Biochemist: The site mixes greasy side chains with acidic and basic ones, so a binder has to cover hydrophobic surface without stranding a charge. The target is an Lsr2 DNA-binding domain-containing protein from Streptomycetaceae.

Target: MIQVPKIEGELDLEDVAAWCLRQKWLGITEQSPMYRNRDFFPQLLELYRTERARELRQEAEEAARRTELERRAAESRAAQQRAYEHQRLMRDMREWGRENGFFVGTRGRIPRKVINAYNEAKGIS

Starting design, a 76-residue minibinder: PPEDPGLSPAERRARRRRIRRAVIRLNLFAARWYLEQALAAAESGDPSTGLTPREARRMRRQLPAEIARVERLLRQ

Predicted complex (target, then binder):
């Protein structure tokens, strides 16, 4: 679980006001006297502290989940690309080996001497 | 209010209590605010308020007690 600090100390009343408008269950509008005058009673300010901290924690957790999913997807795509490239390389080695006098089937393990000869011929380390 | 699935049943009950208390207090503060506006209108002497002199005198006499009652409820 991602830790988000509590909202402590002096509150920015503009942040409180904006938060209040977003909470449809509070029934505060731009015409509400408390909103217009920025005159928030202590229990509402305490509710803001607890509920806003909870929102920030939930947002951080959602962002972390999205980042982890993106990382896993990128890893999966990279692994698939490496596998595809490896398969192509194996086919190229078998074809080259047969063209260059080695006994190599269409499937199965490629002999090390074929691999070494291919790498040397293509300048691959 | 939006759900928080990470809360235990006890935490959920405590959250509901805090929310209900805040909403009740918000409504009481609004009620006091509007009573104070009505009293200010009665005290203004302004004919555009639509109050007769008799109505204004009655409101000036009665509204302070109503405001005080709401203030007592807010001190809980």
């Amino acid at each position: 679980m991602i830790q988000v600090p509590k909202i402590e100390g002096e509150l920015d009343l503009e942040d409180v006001a904006a938060w209040c408008l977003r909470q449809k269950w509070l029934g505060i509008t731009e015409q509400s006297p408390m909103y217009r005058n920025r005159d928030f009673f202590p229990q509402l300010l305490e509710l803001y502290r607890t509920e806003r901290a909870r929102e920030l924690r939930q947002e951080a957790e959602e962002a972390a989940r999205r980042t982890e999913l993106e990382r896993r997807a990128a890893e999966s795509r990279a692994a698939q690309q490496r596998a595809y490239e490896h398969q192509r390389l194996m086919r190229d080695m078998r074809e080259w080996g047969r063209e260059n006098g080695f006994f190599v089937g269409t499937r199965g393990r490629i002999p090390r001497k074929v691999i070494n000869a291919y790498n040397e011929a293509k300048g691959i380390s | 209010p939006p759900e928080d699935p990470g809360l235990s049943p006890a935490e959920r009950r405590a959250r509901r209590r805090r929310i209900r208390r805040a909403v009740i207090r918000l409504n009481l503060f609004a009620a006091r605010w509007y009573l104070e506006q009505a009293l200010a209108a009665a005290e203004s002497g302004d004919p555009s308020t639509g109050l007769t002199p008799r109505e204004a005198r009655r409101m000036r006499r009665q509204l302070p007690a109503e405001i005080a009652r709401v203030e007592r409820l807010l001190r809980q």

Structural biologist: All the structures are computed, as is every verdict on whether a substitution helps, harms or spares binding. The starting design has no reliably predicted position on the target.

Biochemist: What happens with isoleucine in place of Arg15 and methionine in place of Arg25, in the binder's first helix?

Structural biologist: That mutant is a poorer predicted binder. Two positive charges go, but neither version docks convincingly, so contacts offer no explanation.

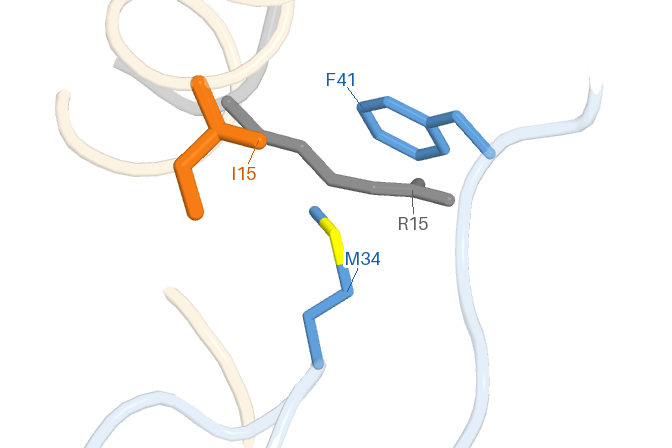
Isoleucine in place of Arg15 near target Met34 and Phe41, with the old binder overlaid on the new pose (old side chain gray, new orange, target residues blue). Each close-up shows one of several predicted models, with close polar atoms joined by dashes; the description keeps to bonds found in a majority of the models.

Biochemist: And tyrosine in place of the binder's Trp33, further along that helix?

Structural biologist: It is a comparable predicted binder. The smaller ring rests on target Pro33, but with no gain, the starting sequence remains the working design.

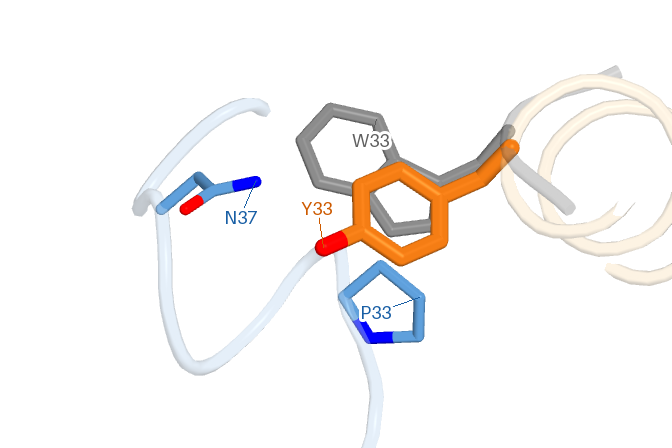
Tyrosine in place of Trp33, with target Pro33 and Asn37.

Biochemist: How about serine in place of Asp4 and aspartate in place of Pro5 in the binder's opening loop, plus leucine in place of helical Arg21?

Structural biologist: Together they make a poorer predicted binder. Placement stays uncertain, leaving the cause unclear.

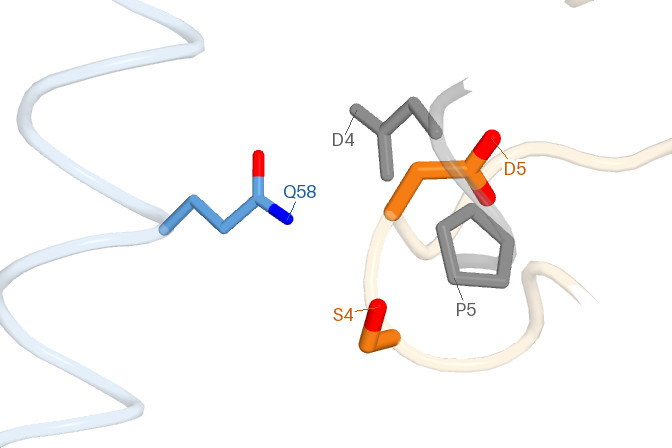
Serine in place of Asp4 and aspartate in place of Pro5 near target Gln58, with the old binder overlaid on the new pose.

Biochemist: Suppose the binder has methionine in place of Pro1, isoleucine in place of Ala22 and proline in place of Arg25?

Structural biologist: The mutant is neither a better nor a poorer predicted binder, and is set aside. Proline usually disrupts helices, but without a trustworthy pose, any offsetting effects stay hidden.

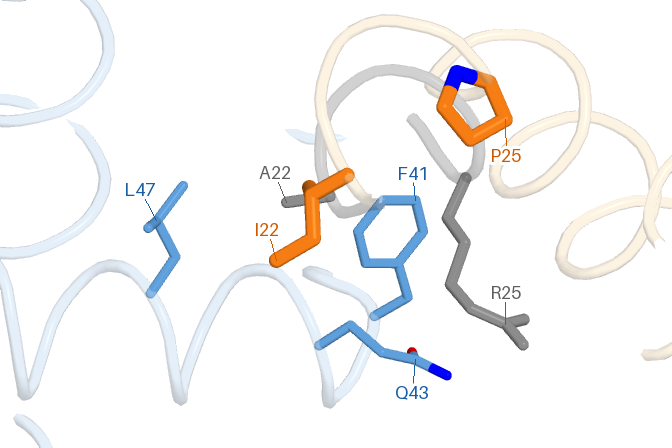
Isoleucine in place of Ala22 and proline in place of Arg25, with target Phe41, Gln43 and Leu47.

Biochemist: What about just glutamine in place of the binder's Arg15?

Structural biologist: A poorer predicted binder results. Glutamine is polar but neutral, so arginine's charge or reach may matter, though no dependable contacts show how.

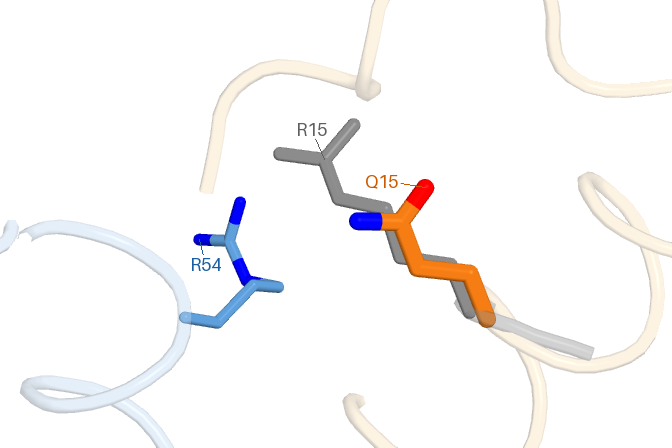
Glutamine in place of Arg15 near target Arg54, with the old binder overlaid on the new pose.

Biochemist: And tyrosine in place of Arg15, with leucine in place of Phe29 on the same binder helix?

Structural biologist: This too is a poorer predicted binder. Its docking is unresolved, and either substitution could be responsible.

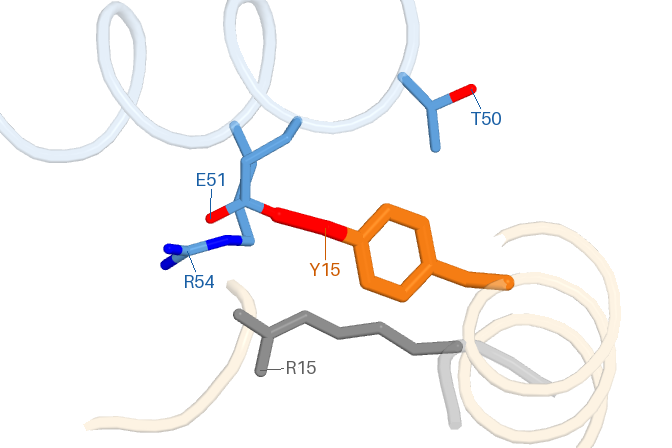
Tyrosine in place of Arg15, with target Thr50, Glu51 and Arg54.

Biochemist: What if that helix takes valine in place of Ile19 and tyrosine in place of Val23?

Structural biologist: The pair gives a poorer predicted binder. One side chain shrinks and the other grows, but there is still no credible interface to interpret.

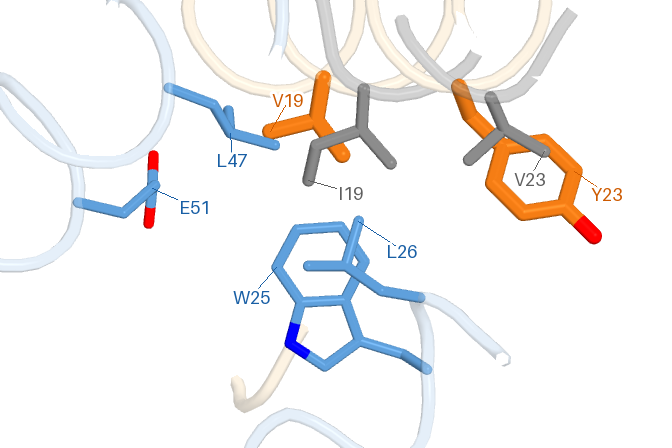
Valine in place of Ile19 and tyrosine in place of Val23, with target Trp25, Leu26 and Leu47.

Biochemist: How does the binder fare with tyrosine in place of Asp4, glutamine in place of Arg15 and isoleucine in place of Arg25?

Structural biologist: It is a poorer predicted binder, again without a settled pose. The glutamine was unfavorable alone, so the other two need not be at fault.

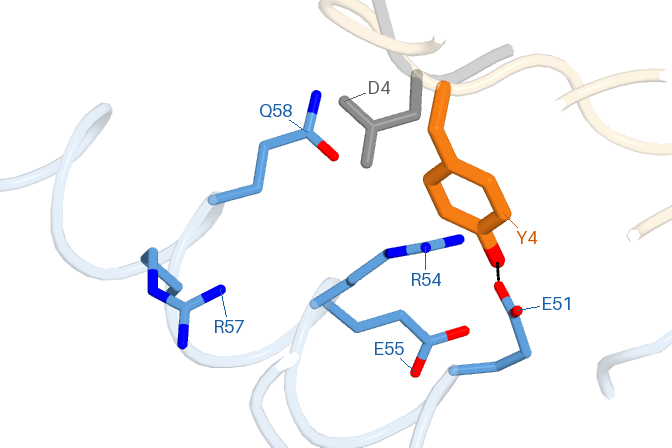
Tyrosine in place of Asp4, with target Arg54, Arg57 and Gln58.

Biochemist: What about arginine in place of Glu3 in the binder's loop, with valine in place of Ala22 in its helix?

Structural biologist: That mutant is a better predicted binder and becomes the working design. A defined pose emerges, with Val22 nestled against target Phe41, Gln43, Leu44 and Leu47, while Arg3 only grazes target Gln58. Valine plausibly fills this largely hydrophobic patch better than alanine, although neither substitution appears alone.

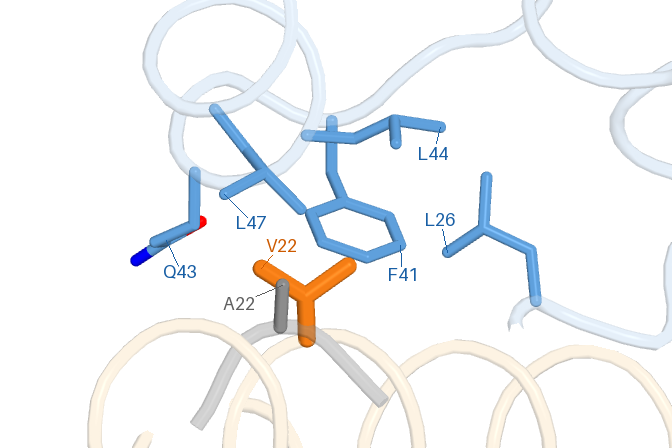
Valine in place of Ala22, with target Phe41, Gln43, Leu44 and Leu47.

Biochemist: From there, serine in place of Pro1 and asparagine in place of Asp4 in the binder's loop?

Structural biologist: They yield a poorer predicted binder. Pro1 lies against target Trp25, whereas serine merely brushes target Gln58. Asp4 forms salt bridges with target Arg54 and Arg57, while neutral asparagine offers a hydrogen bond and packing to Arg54 only. Those losses seem to outweigh new packing elsewhere.

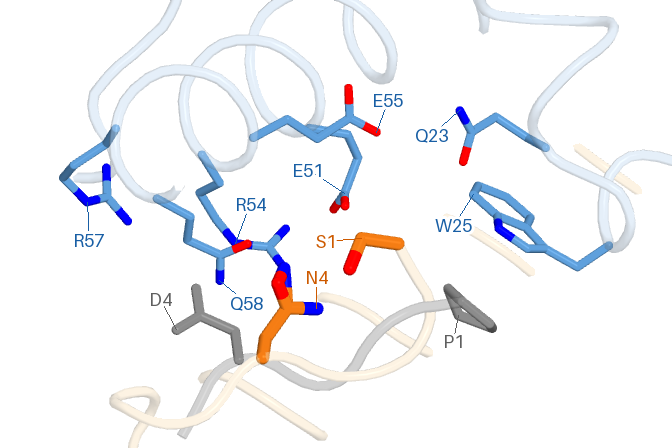
Serine in place of Pro1 and asparagine in place of Asp4, with target Trp25, Arg54, Arg57 and Gln58.

Biochemist: And methionine in place of the binder's Pro1, by itself?

Structural biologist: Also a poorer predicted binder. The contact with target Trp25 disappears, and methionine finds no lasting partner. Proline's rigid ring probably suits the flat indole better than a flexible chain does.

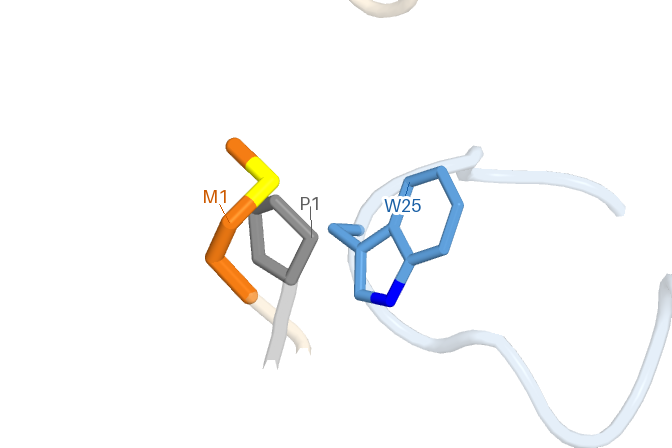
Methionine in place of Pro1, with target Trp25.

Biochemist: What does tyrosine in place of Arg18 do in the binder's first helix?

Structural biologist: It makes a better predicted binder, which is now the working design. Arginine sits close to the like charge of target Arg54. Tyrosine instead leans on target Leu47 and hydrogen-bonds to the backbone of target Gln43, apparently trading repulsion for a good fit.

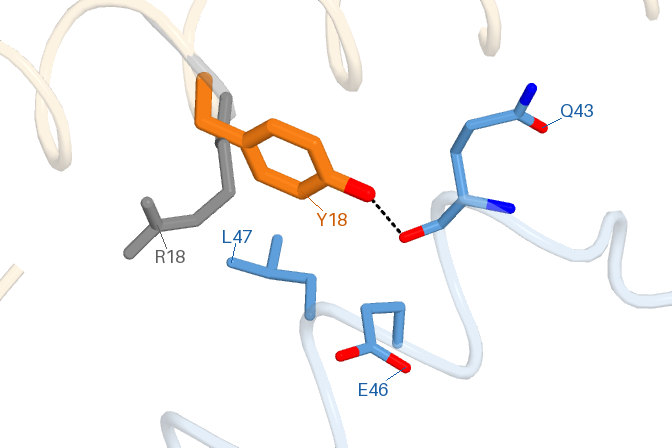
Tyrosine in place of Arg18, with target Gln43, Glu46 and Leu47.

Biochemist: And arginine in place of the binder's Tyr18, together with glutamine in place of Ile19?

Structural biologist: The result is a far poorer predicted binder. Arginine again approaches target Arg54. Ile19 touches target Trp25 and Leu47, but polar glutamine keeps only Trp25. The pose shifts, and the binder's loop loses contacts at Pro1, Arg3 and Asp4. Undoing the tyrosine likely explains part of the drop, and glutamine may deepen it.

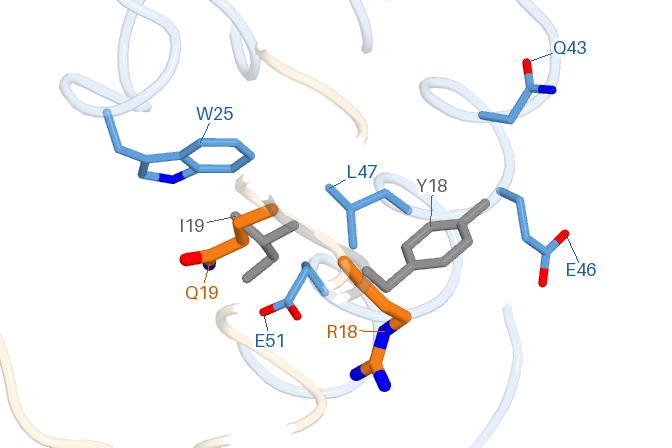
Arginine in place of Tyr18 and glutamine in place of Ile19, with target Trp25, Gln43 and Leu47.

Biochemist: How about tyrosine in place of Phe29, with glutamine in place of Glu55 in the binder's second helix?

Structural biologist: Here the mutant is a better predicted binder, and both substitutions enter the working design. Phenylalanine contacts target Phe41, whereas tyrosine lies against target Pro33, Met34 and Asp39 and hydrogen-bonds to Asn37 and Asp39. Binder Ala30 also reaches target Pro33. Neither residue at binder position 55 engages the target steadily, so tyrosine is the likelier contributor, though that is an inference.

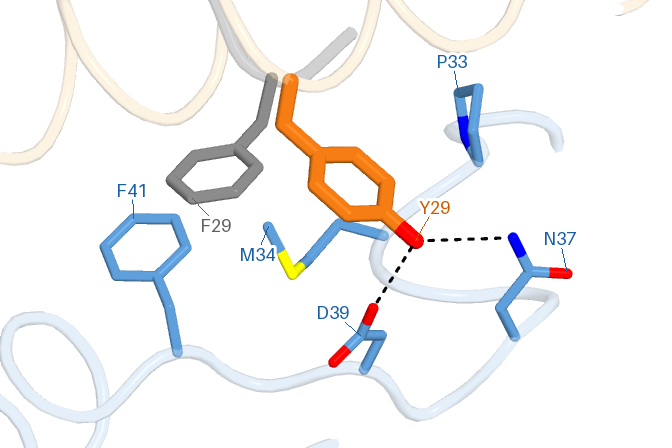
Tyrosine in place of Phe29, with target Pro33, Met34, Asn37, Asp39 and Phe41.

Biochemist: What if the binder gets asparagine in place of Gly6, lysine in place of Arg25 and arginine in place of Tyr34?

Structural biologist: A better predicted binder comes out, and the working design takes all three. In the loop, Asn6 skims target Arg57 and Glu61, where glycine had no steady partner. Lys25 keeps arginine's packing on target Phe41 and its hydrogen bond to Gln43, while Arg34 gives up tyrosine's contact with target Pro33. Binder Leu26 now meets the target's own Leu26, and binder Tyr29 exchanges target Pro33 and Asp39 for Phe41. The helix may sit better, but no single substitution can claim the gain.

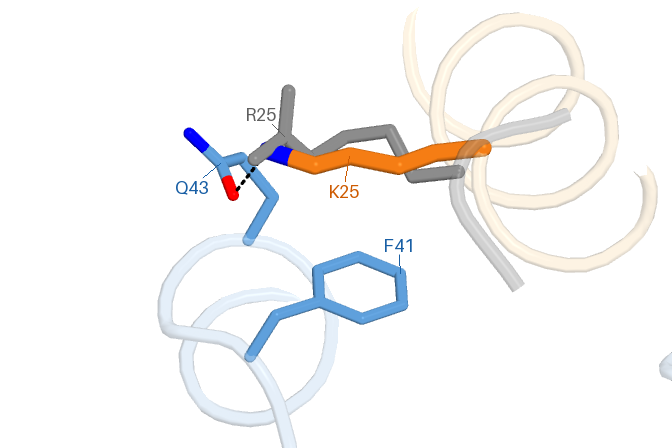
Lysine in place of Arg25, with target Phe41 and Gln43.

Biochemist: And valine in place of the binder's Leu7, with leucine in place of Ile19?

Structural biologist: That is a much poorer predicted binder. Valine loses a faint loop contact with target Arg54, while Leu19 still touches target Trp25 and Leu47. Nearby, binder Val22 loses target Leu44, and binder Lys25 loses its hydrogen bond to target Gln43. Leucine's different branching may unsettle the helix, but these contacts only partly explain so large a drop.

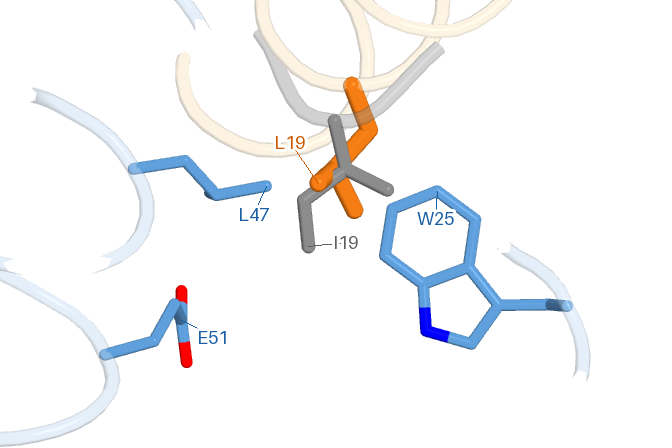
Leucine in place of Ile19, with target Trp25, Leu47 and Glu51.

Biochemist: What about lysine in place of Arg15 and isoleucine in place of Lys25 in the binder?

Structural biologist: This mutant is a poorer predicted binder. Lys15 preserves the salt bridge to target Glu51 and remains near target Arg54, but lacks arginine's packing against it. Ile25 touches target Phe41 and Gln43, yet its side chain cannot hydrogen-bond. Binder Asp4 also loses its salt bridge to target Arg54, and binder Ile19 loses target Leu47. Either substitution could be behind the loss.

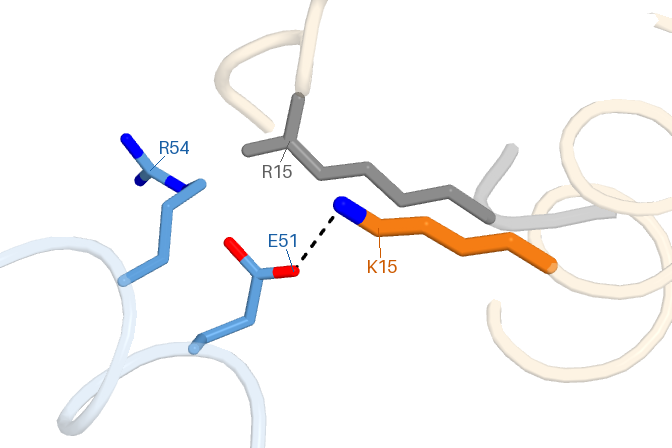
Lysine in place of Arg15, with target Glu51 and Arg54.

Biochemist: Which design comes out best overall?

Structural biologist: The working design with Arg3, Asn6, Tyr18, Val22, Lys25, Tyr29, Arg34 and Gln55. It is a far better predicted binder than the start, with a confidently modelled interface.

Final design: PPRDPNLSPAERRARRRYIRRVVIKLNLYAARWRLEQALAAAESGDPSTGLTPRQARRMRRQLPAEIARVERLLRQ

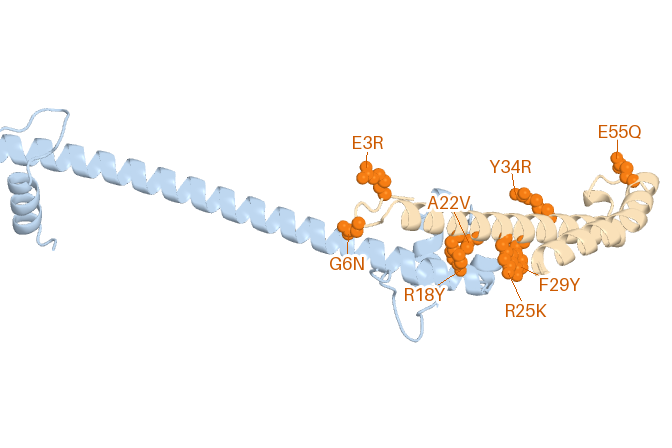
The final complex, with the target pale blue, the binder pale orange and side chains that differ from the start as orange spheres.

Biochemist: So what does this target want from a binder?

Structural biologist: The predictions favor a helix with a hydrophobic face. Binder Ile19 and Val22 cover the patch formed by target Trp25, Phe41, Leu44 and Leu47. Binder Leu26, Tyr29 and Trp33 extend that cover to target Leu26, Ile28, Pro33 and Met34. At the edge, binder Tyr18 and Lys25 combine packing with hydrogen bonds to target Gln43.

Charges do best beside opposite charges, with binder Arg15 at target Glu51 and binder Asp4 at target Arg54 and Arg57. In the binder's loop, Pro1 rests on target Trp25, and Arg3 makes a backbone hydrogen bond with target Gln58.

The predictions argue against arginine at binder position 18, near target Arg54, and against giving up Pro1 or Arg15. They also suggest caution over neutralizing Asp4 or reshaping Ile19, though that evidence comes only from mutants with several substitutions.